Side-chain swaps in a minibinder against a 4VR domain protein

Target sequence: MGAGGEPSGRIKGAAVRQILLWMQEHEPAERMQRLARSLETDGERIHRELPALGILSSRWYPASMFHGFCDEIVRDLGREGARRLAREGGTEALERSFTLVHRMLLRRIASPKLHRALAPRLWGAHFDTGRVEVELPEPGRSIVRYTDWTSHHPFICDLCTFSDLIIYGAMGLDGVEVAQLTCVDEGDADCAHSVTWATAPS

Starting binder: MKKKLDKLEEVLEEIAEYFEENGNDELLFEFQPVKNQFKRYKKNHKDFKKGNEDIIIEIIIDAFEKVFELLDKKQDEEDMRLAS

Here is the predicted structure of the unmutated complex.
């Protein structure tokens, strides 16, 4: 039996930086002050004047810190409002964050087939709990499934889910759509979503 | 898969040119090991000739991961500069 202490449940700042930036631009200052205070509950340094409240992309933070922030969002907007924020704000922010370098790699090299191998590696680069598996059951469709995700939060799950609209679109695929299939927050055994896109003759 | 490696090499060279043209000397310096490692694998790799997709995919994934990591680091450095 291999060694394995309980994971700390940490999340890399890159996973939430974009939605934080978007909210700083679009949310009332009063709301951002409350959200900043919720991030300070674990003693991490927060700076309201900095991009993304001082959250650094390459730094790891306790998952509980972001869960508090996410709980405030759900409290303020309701479940459906938070989902809408993730879909609309999160995707706009992610798309704006893509540099020419991101676009060159995604458009010219990436594909749904490569995403199957990439997703587990990138997941581990951002979350220290959970596993991601991608299946390609038929042309024009993939299924992304998250298991053993003990630092899960429905808002973070929504951000991950809708990010595939932007990621698959950046690959040059047309008509990209995402649909949630299961969610642990709704009593299911795992979280899963499908990505579909228009197939074109090659 | 061999065509995808040739294409990735082109993209890596274009990325290096982009860093150089924009005066990002630190990123260009940190990017060189990624590009050099890829070139070494491509030049000396017998498995590319035999169509070993798993090794080829791993090399591509490593390049994506390292490039994205460099971009995150650069973003953090810019954020910290604004704070000072």
């Amino acid at each position: 039996m291999g060694a394995g202490g309980e994971p700390s449940g940490r999340i890399k700042g890159a996973a939430v930086r974009q939605i934080l930036l978007w909210m700083q631009e679009h949310e009332p200052a009063e709301r951002m002050q409350r959200l900043a205070r919720s991030l300070e509950t674990d003693g991490e340094r927060i700076h309201r004047e900095l991009p993304a409240l001082g959250i650094l992309s390459s730094r790891w933070y306790p998952a509980s810190m972001f869960h508090g922030f996410c709980d405030e969002i759900v409290r303020d907007l309701g479940r459906e409002g938070a989902r809408r924020l993730a879909r609309e704000g999160g995707t706009e922010a992610l798309e704006r964050s893509f540099t020419l370098v991101h676009r060159m790699l995604l458009r010219r090299i990436a594909s749904p087939k490569l995403h199957r191998a990439l997703a587990p590696r990138l997941w581990g680069a951002h979350f220290d709990t959970g596993r991601v598996e991608v299946e390609l059951p038929e042309p024009g469709r993939s299924i992304v499934r998250y298991t053993d995700w003990t630092s899960h939060h429905p808002f973070i799950c929504d951000l991950c889910t809708f990010s595939d609209l932007i990621i698959y679109g950046a690959m040059g695929l047309d008509g990209v759509e995402v649909a949630q299939l299961t969610c642990v927050d709704e009593g299911d055994a795992d979280c899963a979503h499908s990505v579909t896109w228009a197939t074109a003759p090659s | 898969m061999k065509k995808k490696l040739d294409k990735l090499e082109e993209v890596l060279e274009e990325i290096a040119e982009y860093f150089e043209e924009n005066g990002n000397d630190e990123l260009l310096f940190e990017f060189q090991p990624v590009k050099n490692q890829f070139k070494r694998y491509k030049k000396n790799h017998k498995d590319f000739k035999k169509g070993n997709e798993d090794i080829i995919i791993e090399i591509i994934i490593d390049a994506f991961e390292k490039v994205f990591e460099l971009l995150d680091k650069k973003q953090d450095e810019e954020d910290m500069r604004l704070a000072s």

The target is a 4-vinyl reductase (4VR) domain-containing protein from Myxococcota, possibly just one domain of it. All structures here are computed, and every binding outcome is inferred from them rather than measured. The binder has 84 residues, so higher numbers always belong to the target; lower ones belong to the binder unless marked otherwise.

Binder helices 1 and 3 cover a hydrophobic target surface that includes Val101, Leu105, Ile109, Leu114 and Leu118, bordered by the positive Arg108, Lys113 and Arg121. The end of helix 3 reaches the target's Arg17 and its loop around Leu56. Each variant is built on the reference, the best design so far, and compared with it.

E53Q/F64Y/F68Y ranks far worse than the starting reference. Gln53 loses the salt bridge to Lys113. Tyr64 hydrogen-bonds to the backbone of Leu105 and Ala110, but both tyrosines bring hydroxyls among leucines, where shedding water may cost more than the new bonds repay.

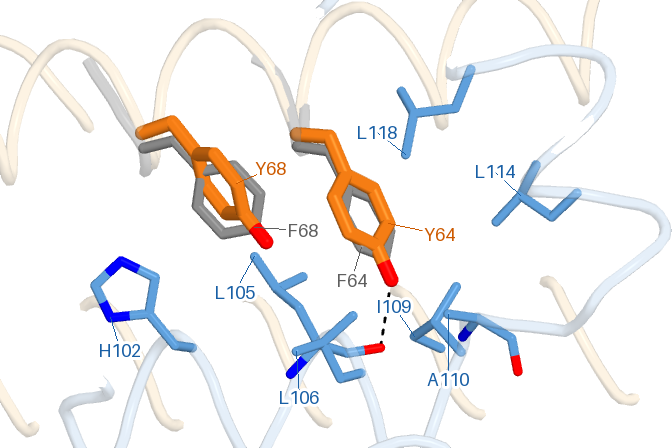
F64Y and F68Y near target His102, Leu105 and Ala110, with old side chains gray, new ones orange and target residues blue. The close-ups each come from a single predicted structure, whose polar contacts are dashed; the description keeps to bonds found in a majority of the models.

L8V/I15M is expected to hurt binding. The shorter Val8 hardly reaches Ile109, and Met15 keeps Val101 and Leu105 but loses Met104. Helix 1 probably fits less snugly.

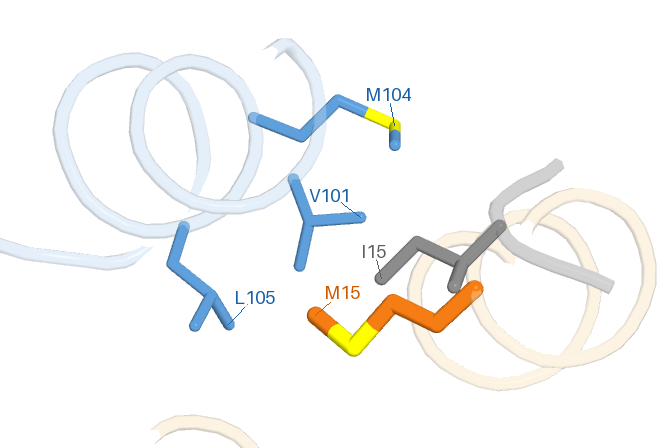
I15M beside target Val101, Met104 and Leu105.

With K4E/F68V/A83F, predicted affinity decreases. Glu4 lacks lysine's hydrogen bond to the Ile109 backbone, and Val68 gives up the ring's contacts with His102 and Leu122. Phe83 adds contact with target His47, though the losses may mask any benefit.

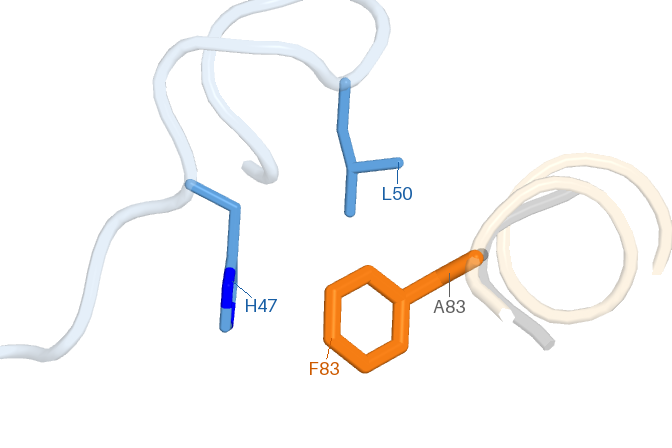
A83F beside target His47 and Leu50.

V11W/D62E/Q75R is predicted to impair binding severely. Val11 nestles among Met104, Arg108 and Ile109, whereas the bulky tryptophan keeps only Ile109, and Lys4 and Lys7 lose contacts too. Arg75 puts a positive charge near target Arg17, a likely repulsion. Position 62 loses its marginal touch on Arg121.

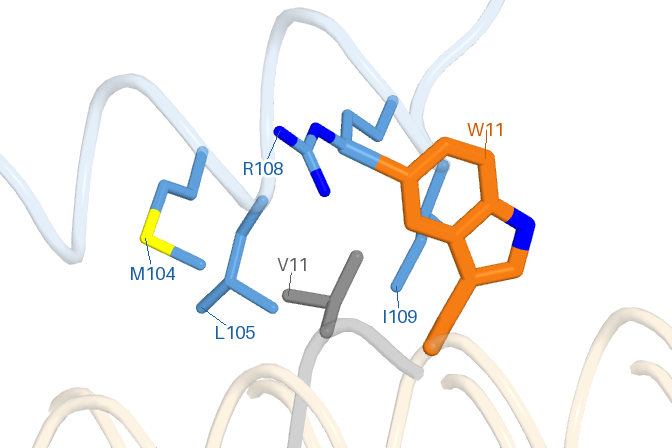
V11W near target Met104, Arg108 and Ile109.

I60F/V67I/D76Q ranks worse. Phe60 gains Ile109 and Ile67 retains Leu105, so suspicion falls on position 76. Aspartate there hydrogen-bonds to the backbone of target Ser57 and Ser58 and to the latter's side chain; the longer glutamine merely rests against that serine.

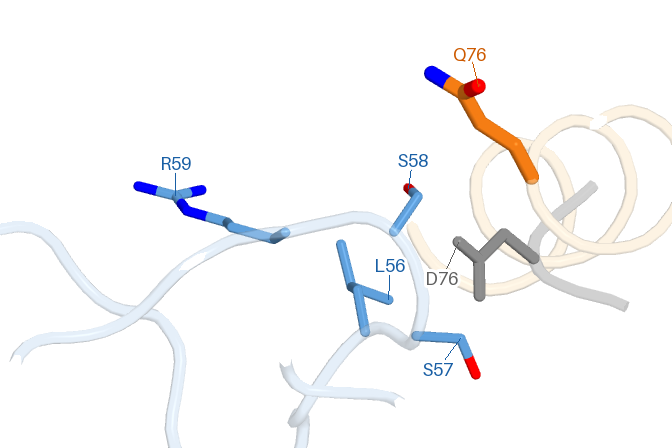
D76Q at target Leu56, Ser57 and Ser58.

K7L/E10T/F19Y is predicted to improve binding, and all three swaps enter the reference. Leu7 still lies against Arg108 and Ile109, and Tyr19 against Val101. Yet Arg108 loses both its backbone hydrogen bond from Lys7 and its salt bridge with Glu10. The contacts do not explain the gain, although leucine may suit this spot by offering a nonpolar surface without a like charge.

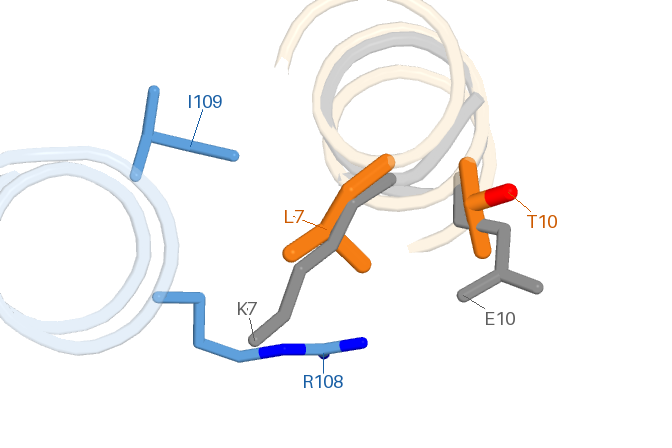
K7L and E10T beside target Arg108 and Ile109.

L71Y/A83R leaves predicted affinity about the same and is not kept. Tyr71 trades Val101 for Ser97 and Thr99, while Arg83 adds a hydrogen bond to the backbone of target Gly54. Contacts lost along helix 1 may offset these additions.

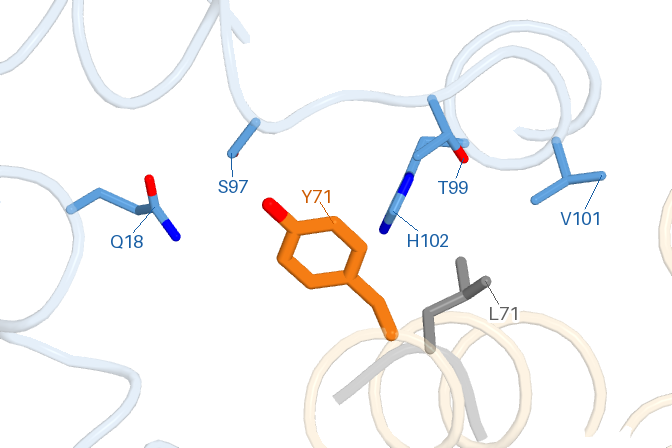
L71Y among target Ser97, Thr99, Val101 and His102.

K4L/L71A ranks about level with the reference, which stays. Leu4 drops the hydrogen bond to Ile109, and Ala71 leaves Val101 and only grazes His102. Neither original side chain seems essential here, unless the swaps compensate for each other.

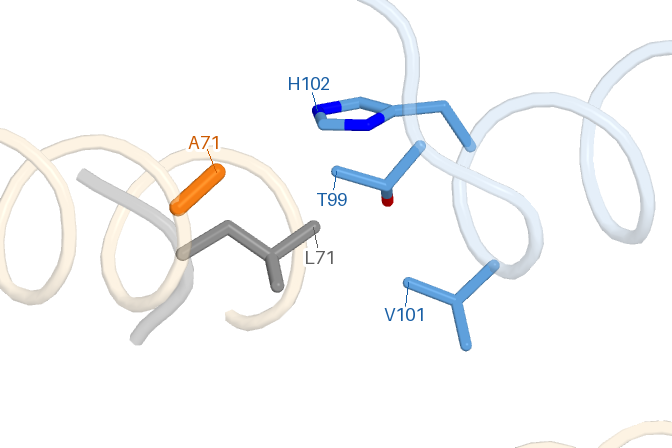
L71A near target Thr99, Val101 and His102.

Predicted affinity decreases with Y18M/E53N. Methionine meets Leu100 as tyrosine does, but neutral Asn53 cannot maintain the salt bridge to Lys113. That loss, shared with the earlier E53Q, is the likelier cause.

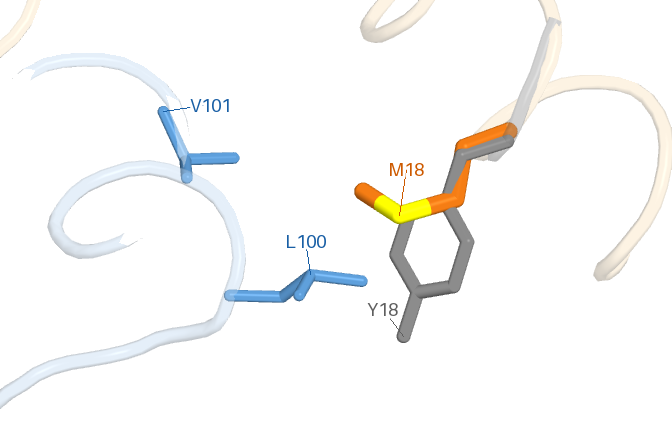
Y18M beside target Leu100 and Val101.

L8N/I61A is expected to hurt greatly. Polar Asn8 leaves Ile109, and neighboring Leu7 loses its contacts too. Ile61 spans Ala117, Leu118 and Arg121, while alanine reaches only Arg121. Both helices thus surrender hydrophobic packing.

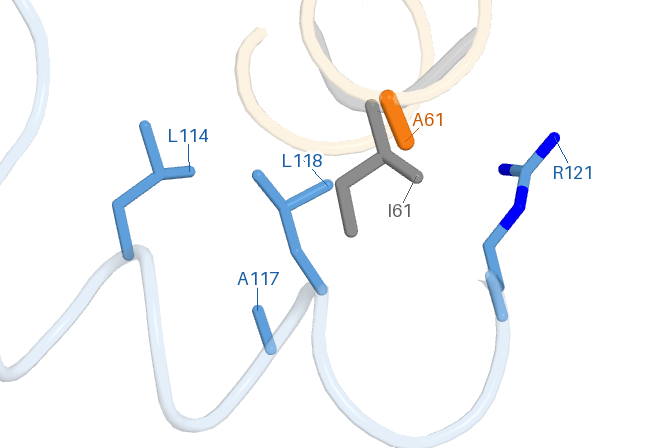
I61A facing target Ala117, Leu118 and Arg121.

F64M/A83Y ranks better and becomes the reference. Met64 keeps Leu105, Ile109 and Ala110 but releases Leu114 and Leu118, while Met1, Lys4 and Ile57 take up contact with Leu114. Tyr83 retains target Leu50 and adds packing and a hydrogen bond with target His47. Either this new anchor or a resettling around the flexible methionine could account for the gain.

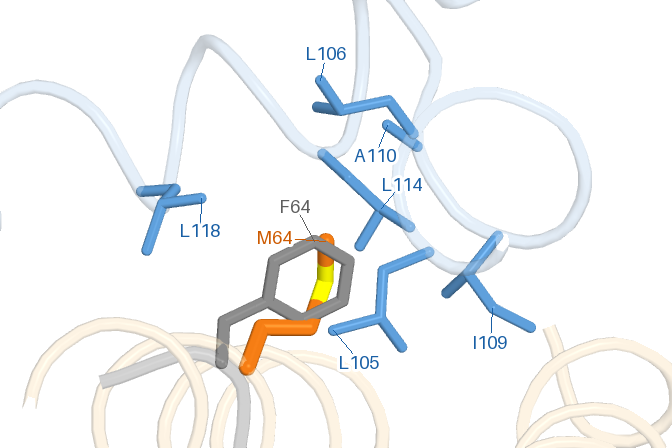
F64M among target Leu105, Ile109, Ala110, Leu114 and Leu118.

For E13K/I61A/M80F, predicted affinity decreases sharply. Ala61 keeps isoleucine's neighbors this time, but has less surface to bury against them. Phe80 loses methionine's contact with target Leu56, and Met1 disengages. Position 13 has no lasting target contact with either charge.

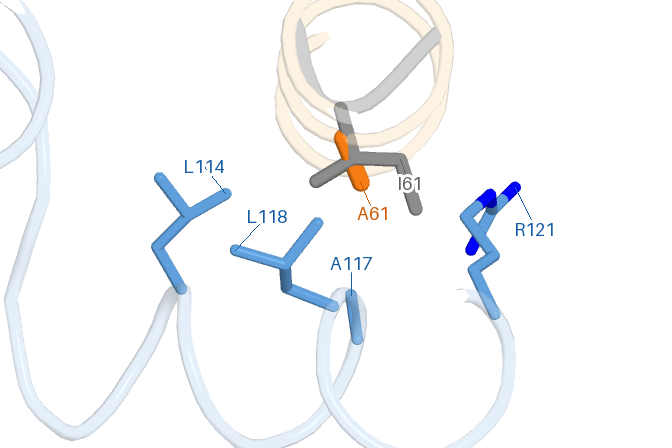
I61A near target Leu114, Ala117, Leu118 and Arg121.

L7N/F68W/L82V ranks much worse. Asn7 largely withdraws from Arg108 and Ile109, as Val82 does from target Pro51. Trp68 adds Phe98 and Leu106 to its neighbors, so touching more residues at one position does not guarantee a better design.

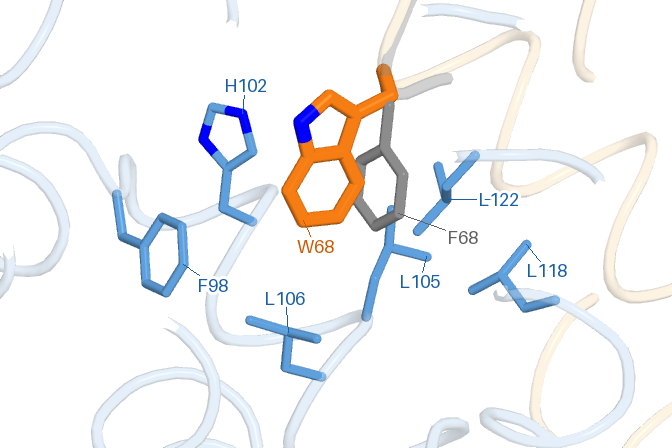
F68W among target Phe98, His102, Leu105 and Leu106.

T10Q/E14Y/E65D is predicted to impair binding heavily. Tyr14 exchanges the Arg108 salt bridge for contact with Val101, and Gln10 offers no replacement. Asp65 keeps its charge but, one carbon shorter, no longer forms a salt bridge with Arg121. Reach appears to matter as well as charge.

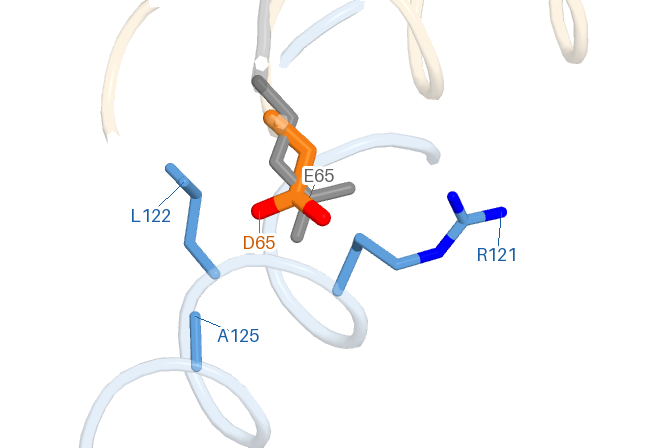
E65D near target Arg121, Leu122 and Ala125.

K4R/E14L/F68L brings a large decrease in predicted affinity. Arg4 misses lysine's backbone hydrogen bond to Ile109, Leu14 touches Met104 instead of pairing with Arg108, and Leu68 only brushes His102 and Leu105. As with valine, position 68 may be underfilled.

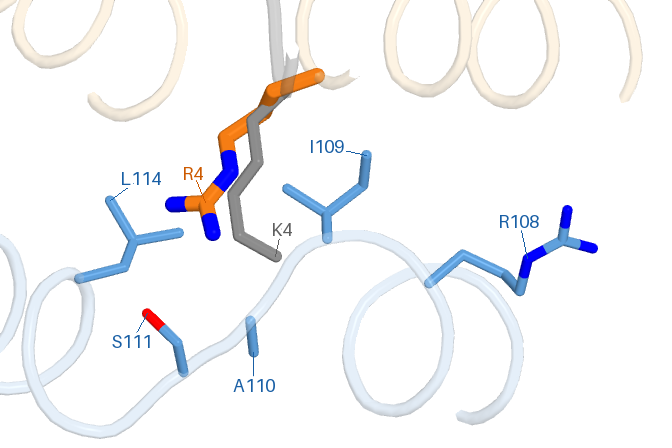
K4R near target Ile109, Ser111 and Leu114.

L7Y/I60M/I61V is expected to hurt substantially. Tyr7 keeps Arg108 but loses Ile109, and Met1 and Lys4 shed contacts. Met60 and Val61 retain their predecessors' partners, which points toward the start of helix 1, though a poorer fit at 60 or 61 remains possible.

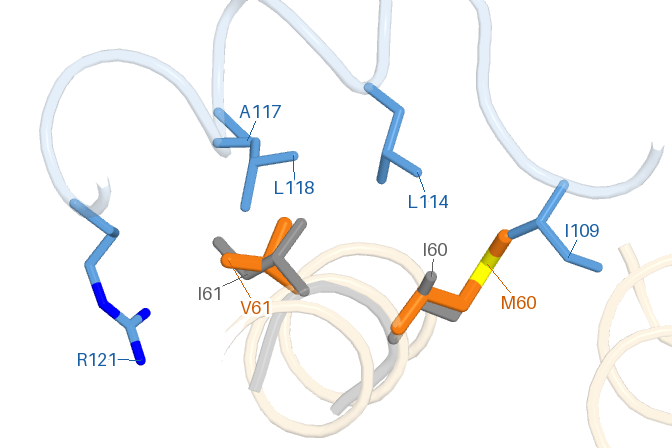
I61V and I60M facing target Leu114, Ala117, Leu118 and Arg121.

Y18I/D62E ranks far worse. Ile18 keeps Leu100 and adds Met104. Asp62 forms a salt bridge with Arg121 in this reference, and the longer glutamate scarcely meets that arginine. This may contribute, as may losing the Tyr18 ring, but the contacts do not clearly explain so large a drop.

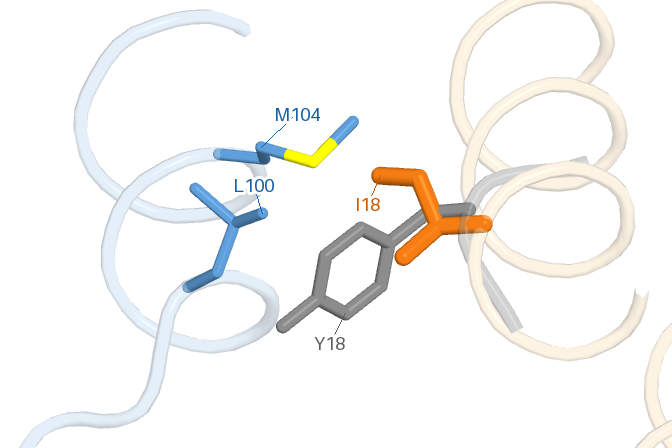
Y18I beside target Leu100 and Met104.

The best design overall carries K7L/E10T/F19Y/F64M/A83Y. It ranks far better than the start, and its interface is predicted with confidence.

Final binder: MKKKLDLLETVLEEIAEYYEENGNDELLFEFQPVKNQFKRYKKNHKDFKKGNEDIIIEIIIDAMEKVFELLDKKQDEEDMRLYS

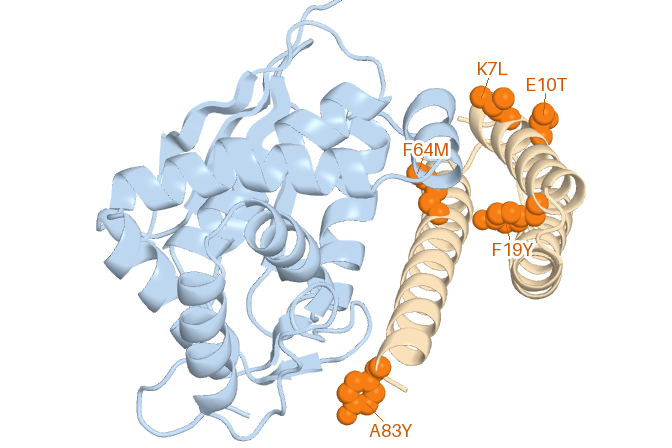
The final complex, with the target pale blue, the binder pale orange and side chains that differ from the start as orange spheres.

Because swaps come in groups, the lessons for single positions are inferences. The predictions favor medium-sized hydrophobic side chains over the target's helical surface: Leu7, Leu8 and Val11 around Ile109, Ile15 on Val101 and Met104, Ile61 against Leu118, and Met64 on Leu105. They favor aromatic rings in Tyr18 by Leu100, Phe68 by His102, and Tyr83, which can hydrogen-bond to target His47. Position 71 appears tolerant.

Around this core, they favor acids of the appropriate length: Glu14 for Arg108, Glu53 for Lys113, Asp62 and Glu65 for Arg121, and Asp76 for the target's serine loop. The Glu10 salt bridge appears dispensable. The predictions disfavor variants that shrink positions 8 or 61, put asparagine at 7 or 8, add bulk at 11, replace Phe68, neutralize or resize the favored acids, or place a positive charge beside target Arg17.